# Side-chain swaps in a minibinder against RidA

The target is the enamine deaminase RidA from the Nitrospinae/Tectomicrobia group: MFCRAINGKPIYSSVTVVKATDHARVILAGQVSARPDGELVGKGDMTVQIRQVCESIRAGLDHVGATFRDVVRTVTYTVDVPEYFRCQGVRLEYFAAPLPPSTLLGVSRLADPDFLVEIEAEAVIPLERLRNA

The starting design is a 72-residue minibinder: HHRTTSRARFDVRRGDIELTGDVEVIIDDEHVDLTIDILYNGRPTVNKYHFPRRDADIVPEMIDTVLEMNLQ

Computed backbone of the complex, before any changes:
Amino acid sequence: MFCRAINGKPIYSSVTVVKATDHARVILAGQVSARPDGELVGKGDMTVQIRQVCESIRAGLDHVGATFRDVVRTVTYTVDVPEYFRCQGVRLEYFAAPLPPSTLLGVSRLADPDFLVEIEAEAVIPLERLRNA
Amino acid sequence: HHRTTSRARFDVRRGDIELTGDVEVIIDDEHVDLTIDILYNGRPTVNKYHFPRRDADIVPEMIDTVLEMNLQ
Repeated sequence: MFCRAINGKPIYSSVTVVKATDHARVILAGQVSARPDGELVGKGDMTVQIRQVCESIRAGLDHVGATFRDVVRTVTYTVDVPEYFRCQGVRLEYFAAPLPPSTLLGVSRLADPDFLVEIEAEAVIPLERLRNA
Repeated sequence: HHRTTSRARFDVRRGDIELTGDVEVIIDDEHVDLTIDILYNGRPTVNKYHFPRRDADIVPEMIDTVLEMNLQ
């Protein structure tokens, strides 16, 4: 799923591709721990939420022909910074060193009070690898 | 005006991985700003953190975790 929808109507794109001469930037909207239908996954469980968020990122990357190794930046928002750091090792199921530049922001609330974490990502790939754009 | 700045360097090795770089911690009345500038075998990557002051005590663990994730 590459658009977020409310009542069946798309309200924004989850993945946008910007083409340059010899490469493409793949821009993913922030992902929260929700199924495509909007249902929360992993209530109260930071590890499960990080994993679900990363699975959603994987789906967006795979759709356009990118992988986690193509990610050049992530931004993470969390309502519980200490717990995020205790659980963030689960990201290594998806990212491998050398890790991309990363920003973390501790925030007071995400769109639903049960969302503990949100991650947005940007990737860069050669145009010949681009799919579905 | 209540702002502190701390800086440190690191040089850590495991197998074929060398992590060198700098840590900067800035704490004011409301927030912590942590920056970890890493050279992973010479390749730069930057980790930036901005969060409420009430969580400042976690900073040493945060630094250790970030370095360990790069050393796997």

The target's site combines a strand (Ser102 to Gly106), a proline-rich loop (Ala97 to Pro101) and a helical face (Val81, Pro82, Phe85, Gln88, Leu92). The binder's fourth strand pairs with the target strand through the backbones of Val46, Lys48 and His50. Its helix lies against the helical face, and its Tyr40 rests on the loop.

Every structure and binding outcome here comes from computational prediction, not measurement. Each step changes the best design so far, called the parent. Throughout, residues numbered up to 72 are the binder's, and those from 80 upward are the target's.

## Step 1: Tyr40→Leu and Met62→Ser

Problem: Do these swaps make the binder stick better?

Solution: No, predicted binding gets worse. Leu40 still meets the target's Ala97 and Pro98, and Ser62, in the helix, still meets Phe85. The binder's Ile58 and Met69 even add contacts. Both new side chains are smaller, however, so they may cover these nonpolar surfaces less fully. The starting design remains the parent.

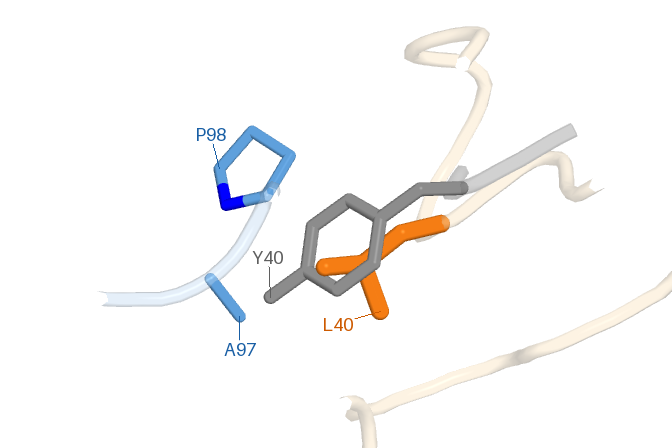
Tyr40→Leu beside the target's Ala97 and Pro98, with the old side chain gray, the new one orange and target residues blue. Only one of the repeated predictions is pictured each time, with dashes for its possible hydrogen bonds; the text counts only contacts that most of the models share.

## Step 2: Asp55→Glu and Met69→Asn

Problem: How does this variant bind compared with the parent?

Solution: It is predicted to bind more weakly, and is dropped. Glu55, in a binder loop, keeps its contact with Pro82 but brings negative charge close to the target's Asp80. In the helix, Asn69 hydrogen-bonds to Gln88, where methionine packed, and still touches Leu92. Charge repulsion or the loss of nonpolar bulk could outweigh the new bond.

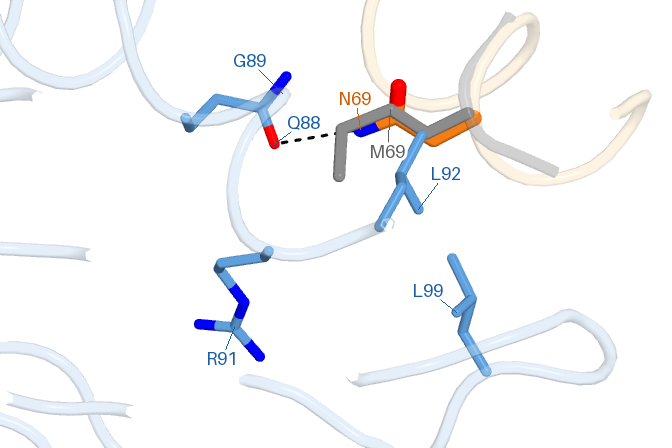
Met69→Asn among the target's Gln88, Gly89, Arg91, Leu92 and Leu99.

## Step 3: Tyr40→Ala and Arg43→Gln

Problem: Could this pair boost binding?

Solution: No, it is expected to reduce binding sharply, so the parent stays. Gln43 rests on the target's Pro98 much as arginine did, but Ala40, on the third strand, has no stable contact with the target. A flat aromatic ring suits a proline surface, and losing it is a plausible cause, though Gln43 may contribute.

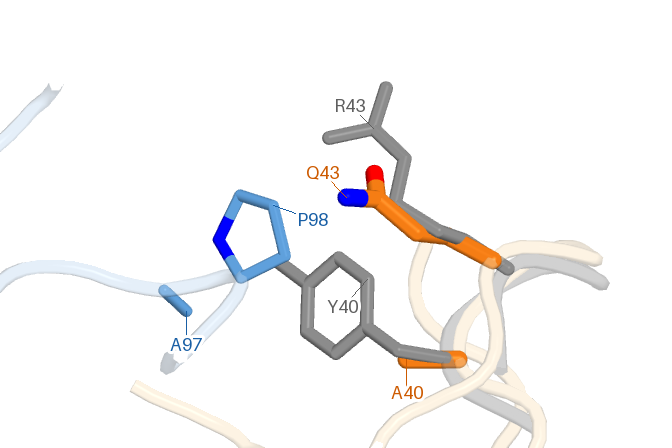
Tyr40→Ala and Arg43→Gln near the target's Ala97 and Pro98.

## Step 4: Met62→Ile and Asn70→Gln

Problem: Is this variant predicted to improve on the parent?

Solution: Yes, it is a predicted improvement. Ile62 keeps a nonpolar side chain against the target's Phe85. Near the end of the helix, Asn70 only packed against Leu99, whereas Gln70, one carbon longer, also hydrogen-bonds to that residue's backbone. The binder's Met69 gains contact with Leu99 too. The extra reach may explain the gain, but the swaps share the credit, and both carry forward.

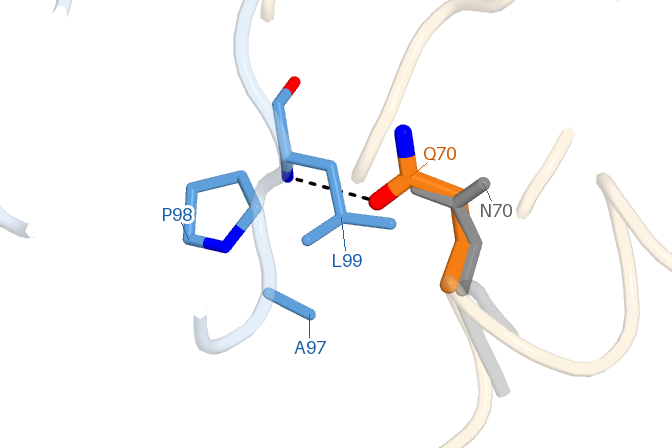
Asn70→Gln beside the target's Ala97, Pro98 and Leu99.

## Step 5: Tyr49→Leu and Gln70→Ile

Problem: Do these swaps leave binding better or worse?

Solution: Much worse, by prediction, and neither is kept. Leu49, on the pairing strand, retains tyrosine's contacts with the target's Phe85 and Leu104, but without an aromatic ring. Ile70 cannot hydrogen-bond through its side chain and only grazes Ala97 and Leu99. New contacts from the binder's Pro52 and Ile58 apparently fail to compensate.

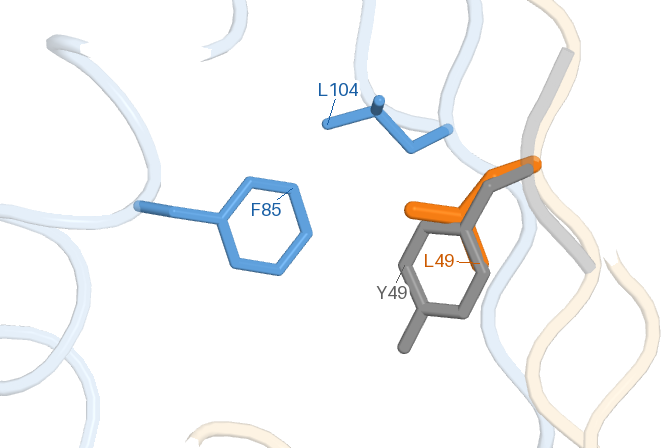
Tyr49→Leu against the target's Phe85 and Leu104.

## Step 6: Thr45→Met and Asn47→Phe

Problem: Is this variant a weaker or stronger partner?

Solution: Weaker, the model suggests, so the parent stands. Both swaps sit on the pairing strand. Met45 gives up threonine's hydrogen bond to the target's Leu99 backbone and touches Pro101 instead. Phe47 lies against Leu99, Pro100 and Ser102, where asparagine hardly made contact. Added nonpolar packing seems a poor trade for a polar bond to this loop.

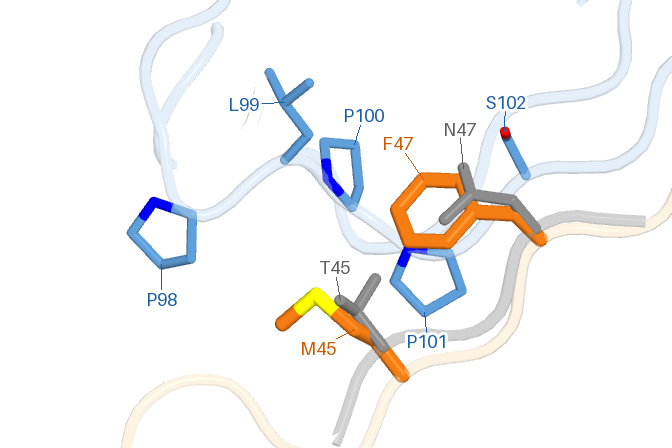
Asn47→Phe and Thr45→Met along the target's Pro98 to Ser102.

## Step 7: Tyr40→Arg and His50→Arg

Problem: Do two new arginines help the binder hold on?

Solution: No, computed binding is worse, and the variant is set aside. Arg40 keeps the contacts with the target's Ala97 and Pro98. Arg50 keeps histidine's backbone bonds to Leu104 and Gly106 and its packing on Leu105. The visible loss is elsewhere, in the bond from Thr45 to Leu99. Replacing the tyrosine ring may disturb the fit around the loop.

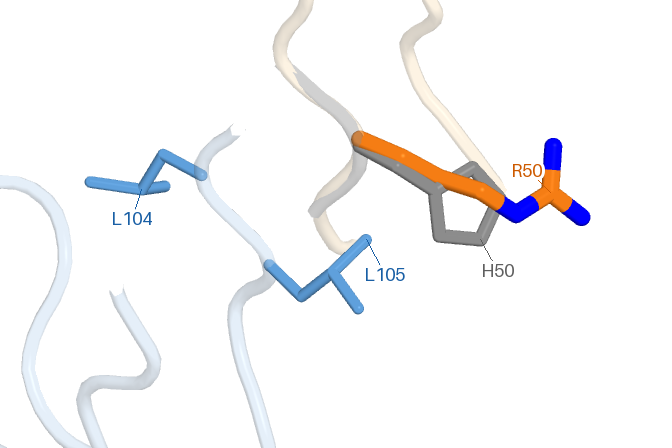
His50→Arg beside the target's Leu104 and Leu105.

## Step 8: Asn47→Gln and His50→Arg

Problem: How does this variant's binding compare with the parent's?

Solution: It is predicted to bind more tightly, and becomes the parent with both swaps. Asn47 only brushed the target's Pro100 and Ser102, but the longer Gln47 hydrogen-bonds to the Pro100 backbone. Arg50 again preserves histidine's contacts, and the binder's Ile58 picks up Val81. The new bond is an appealing explanation, although neither swap is tested alone.

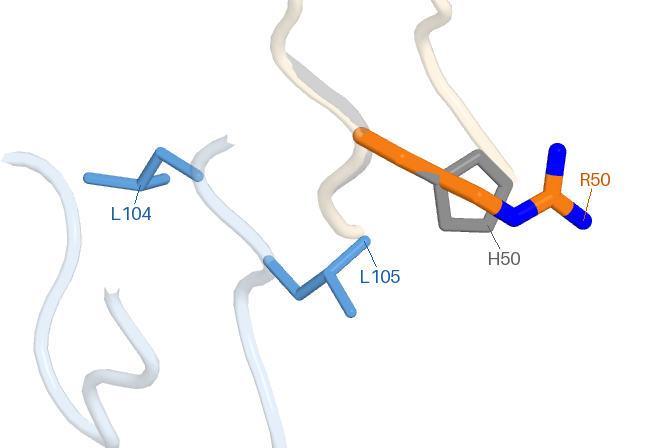
His50→Arg next to the target's Leu104 and Leu105.

## Step 9: Ile62→Asn and Thr65→Leu

Problem: Could these helix swaps strengthen binding?

Solution: No, they are expected to weaken it greatly, and both are discarded. In the parent, Ile62 packs against the target's Phe85, while Thr65 skims Phe85 and Gln88. The variant cannot be placed on the target reliably, so its contacts are unknown. Polar asparagine may suit the aromatic ring poorly, or leucine may crowd the interface.

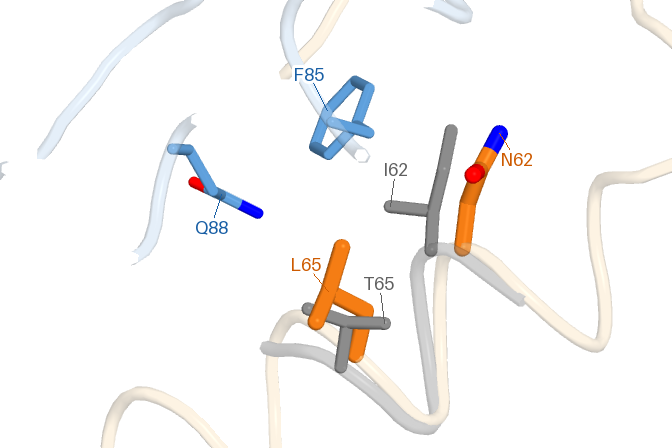
Ile62→Asn and Thr65→Leu near the target's Phe85 and Gln88, with the variant overlaid on the parent's pose.

## Step 10: Tyr49→Glu and Ile62→Leu

Problem: Is this pair an improvement on the parent?

Solution: No, the prediction is a large step backward, so the parent stays. Leu62 maintains contact with the target's Phe85, but Glu49 loses it and touches only Leu104. The binder's Ile58 also leaves Val81, while Val46 gains Pro101. Putting a charge in this nonpolar patch is probably costly, though leucine's different shape could matter too.

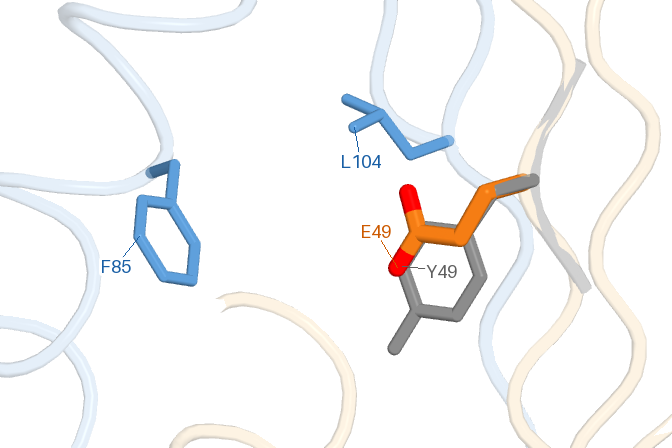
Tyr49→Glu near the target's Phe85 and Leu104.

## Step 11: Asp11→Glu and Gln72→Arg

Problem: Is binding better or worse with these swaps?

Solution: Neither, as predicted binding looks about equal, and the parent is retained. Position 11, on the first strand, makes no lasting target contact with either acid. At the binder's tip, Arg72 touches the target's Leu92 more lightly than glutamine did. Both positions appear peripheral.

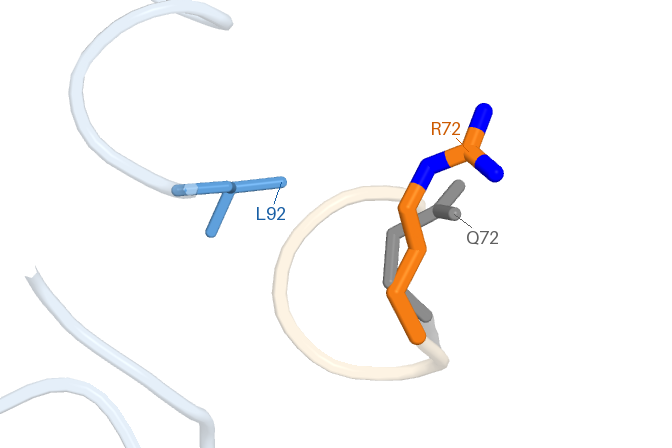
Gln72→Arg beside the target's Leu92.

## Step 12: Gln47→Met and Arg50→Glu

Problem: Does this pair make a weaker or stronger partner?

Solution: Weaker, according to the model, and it is not kept. Met47 exchanges the hydrogen bond to the target's Pro100 backbone for packing against Leu99. Glu50 preserves the strand pairing and the Leu105 contact, as expected for bonds made by the backbone. The missing glutamine bond may be responsible, but the charge reversal cannot be excluded.

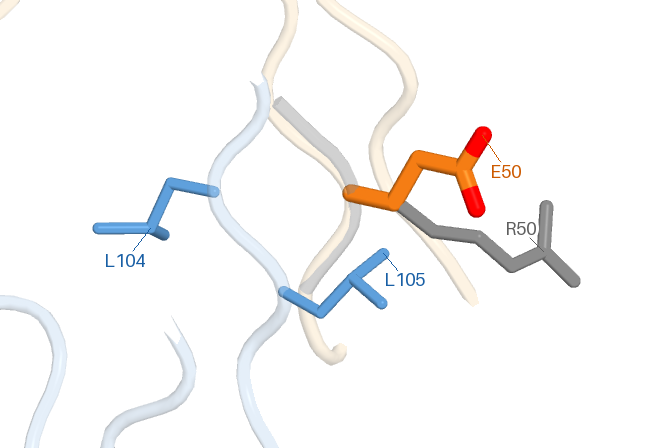
Arg50→Glu beside the target's Leu104 and Leu105.

## Step 13: Thr45→Ser and Gln70→Asn

Problem: Do these shorter polar side chains help the binder stick?

Solution: No, predicted binding falls, and the parent stands. Ser45 keeps threonine's hydrogen bond to the target's Leu99 backbone. Asn70 still touches Leu99 but loses its own bond there, and Ile58 slips off Val81. As in the starting design, asparagine seems too short for the job glutamine does.

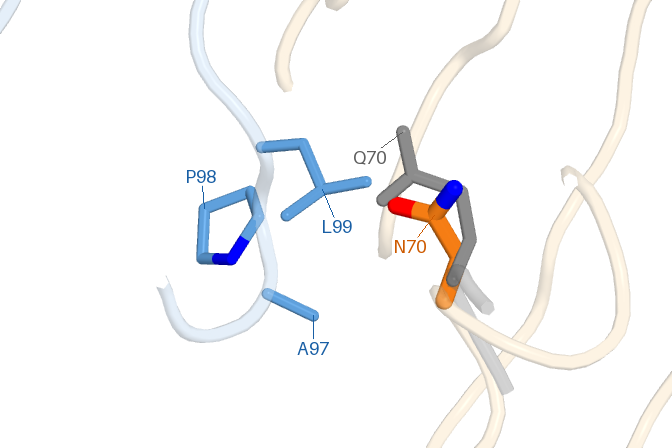
Gln70→Asn near the target's Ala97, Pro98 and Leu99.

## Step 14: Ala8→Tyr and Gln70→Ala

Problem: How does this variant bind relative to the parent?

Solution: It is modelled as binding far more weakly, and is dropped. Position 8, on the first strand, has no persistent target contact before or after. Ala70 loses the hydrogen bond and scarcely reaches the target's Ala97 and Leu99. Nearby Gln72 leaves Leu92, and Ile58 shifts from Val81 to Phe85. This suggests Gln70 anchors the helix, although Tyr8 could affect the binder's fold.

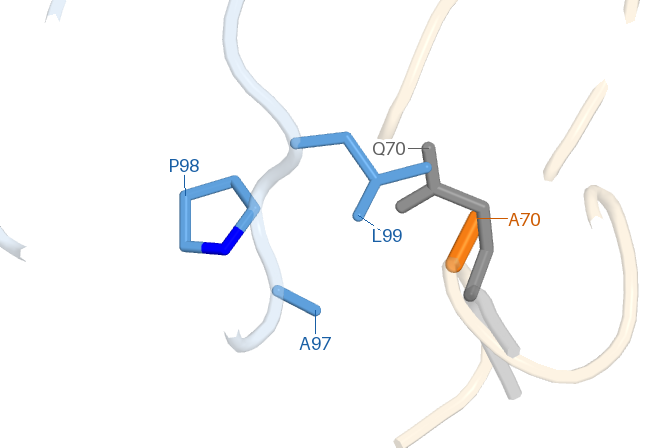
Gln70→Ala near the target's Ala97, Pro98 and Leu99.

## Step 15: Tyr40→Glu and Ile62→Thr

Problem: Could these swaps enhance binding?

Solution: No, a steep drop is predicted, so the parent is unchanged. Tyr40 covered the target's Ala97 and Pro98, and Ile62 covered Phe85. The variant has no trustworthy bound arrangement, so new contacts cannot be described. Making two nonpolar contact points polar at once is a plausible cause.

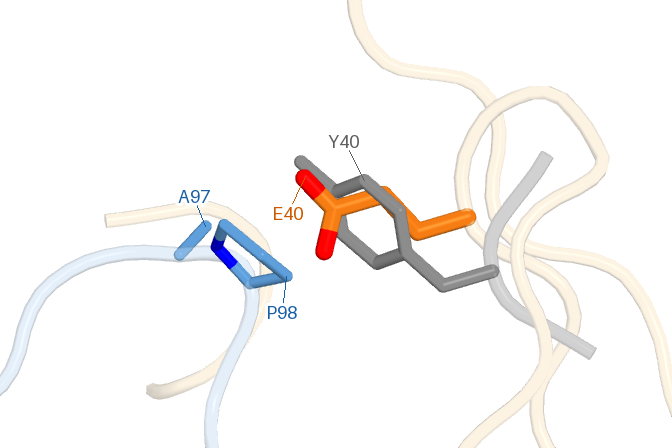
Tyr40→Glu near the target's Ala97 and Pro98.

## Step 16: Tyr49→Phe and Phe51→Leu

Problem: Does this variant improve on the parent?

Solution: No, it is a computed step backward, and is not kept. Phe49 still lies against the target's Phe85 and Leu104, and Leu51, further along the pairing strand, still meets Val81. These unchanged contacts do not explain the result. The tyrosine hydroxyl or the larger ring at position 51 may matter.

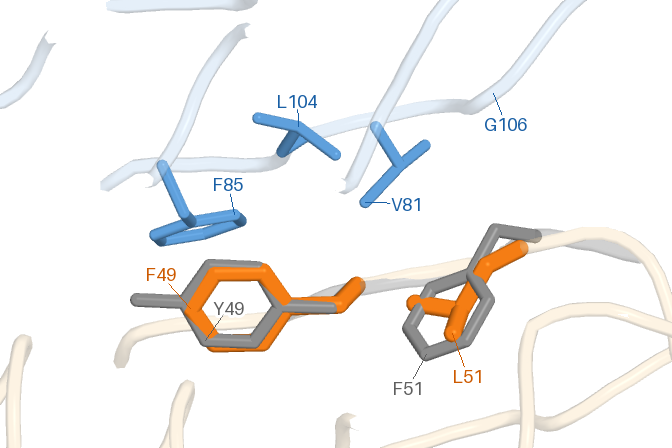
Tyr49→Phe and Phe51→Leu among the target's Val81, Phe85, Leu104 and Gly106.

## Step 17: Gln47→Val and Gln70→Ile

Problem: Do these branched side chains leave binding better or worse?

Solution: Far worse, in the prediction, and the parent stays. Both glutamine bonds to the target loop's backbone disappear. Val47 only brushes Ser102, and Ile70 only brushes Ala97 and Leu99. The binder's Lys48 also loses Thr103 and Met69 loses Leu99, while Val46 gains Pro101. Short, branched hydrocarbons seem unable to replace the glutamines' reach and polarity.

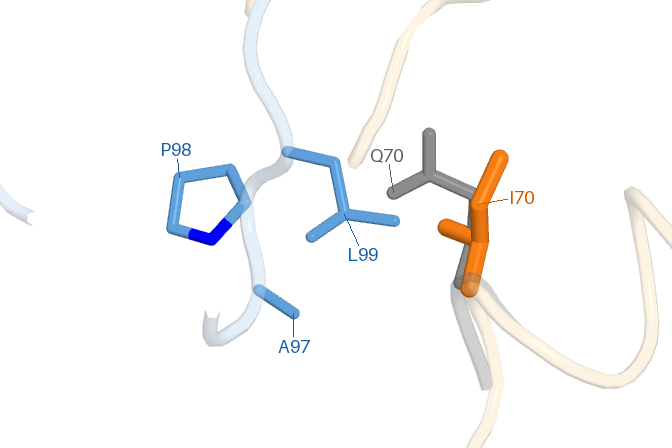
Gln70→Ile near the target's Ala97, Pro98 and Leu99.

## The resulting design

The best design overall comes from step 8 and carries Asn47→Gln, His50→Arg, Met62→Ile and Asn70→Gln. It is predicted to bind better than the start, with a confidently modelled interface.

Its sequence is: HHRTTSRARFDVRRGDIELTGDVEVIIDDEHVDLTIDILYNGRPTVQKYRFPRRDADIVPEIIDTVLEMQLQ

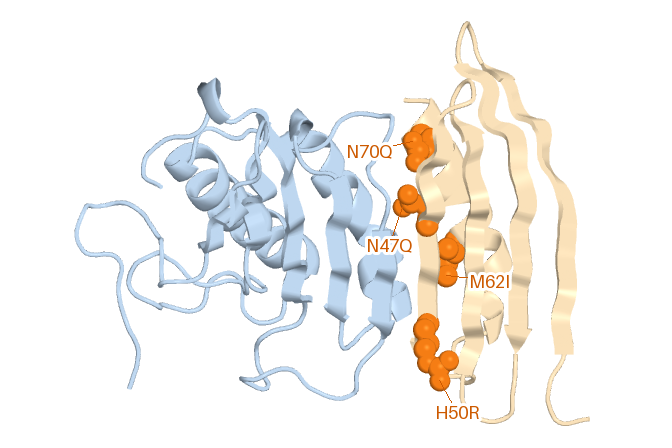
The whole final complex, with the target pale blue, the binder pale orange and side chains that differ from the start as orange spheres.

## What this target wants from a binder

Since the swaps come in pairs, preferences at single positions are inferences. The predictions favor a binder strand paired with the target's Ser102, Leu104 and Gly106 through positions 46, 48 and 50. That pairing survives histidine, arginine or glutamate at 50, though the best design has arginine.

At the target's loop, they favor polar side chains that reach the backbone: Thr45 and Gln70 for Leu99, and Gln47 for Pro100. Tyr40 supplies a ring against Ala97 and Pro98.

On the helical face, they favor nonpolar cover: Tyr49 and Ile62 on Phe85, Phe51 and Ile58 on Val81, and Met69 on Gln88 and Leu92.

They argue against shrinking the aromatic residues, putting polar or charged groups against Phe85, and extending an acid toward Asp80. They also disfavor shortening the glutamines at 47 and 70 or trading the loop's hydrogen bonds for nonpolar packing.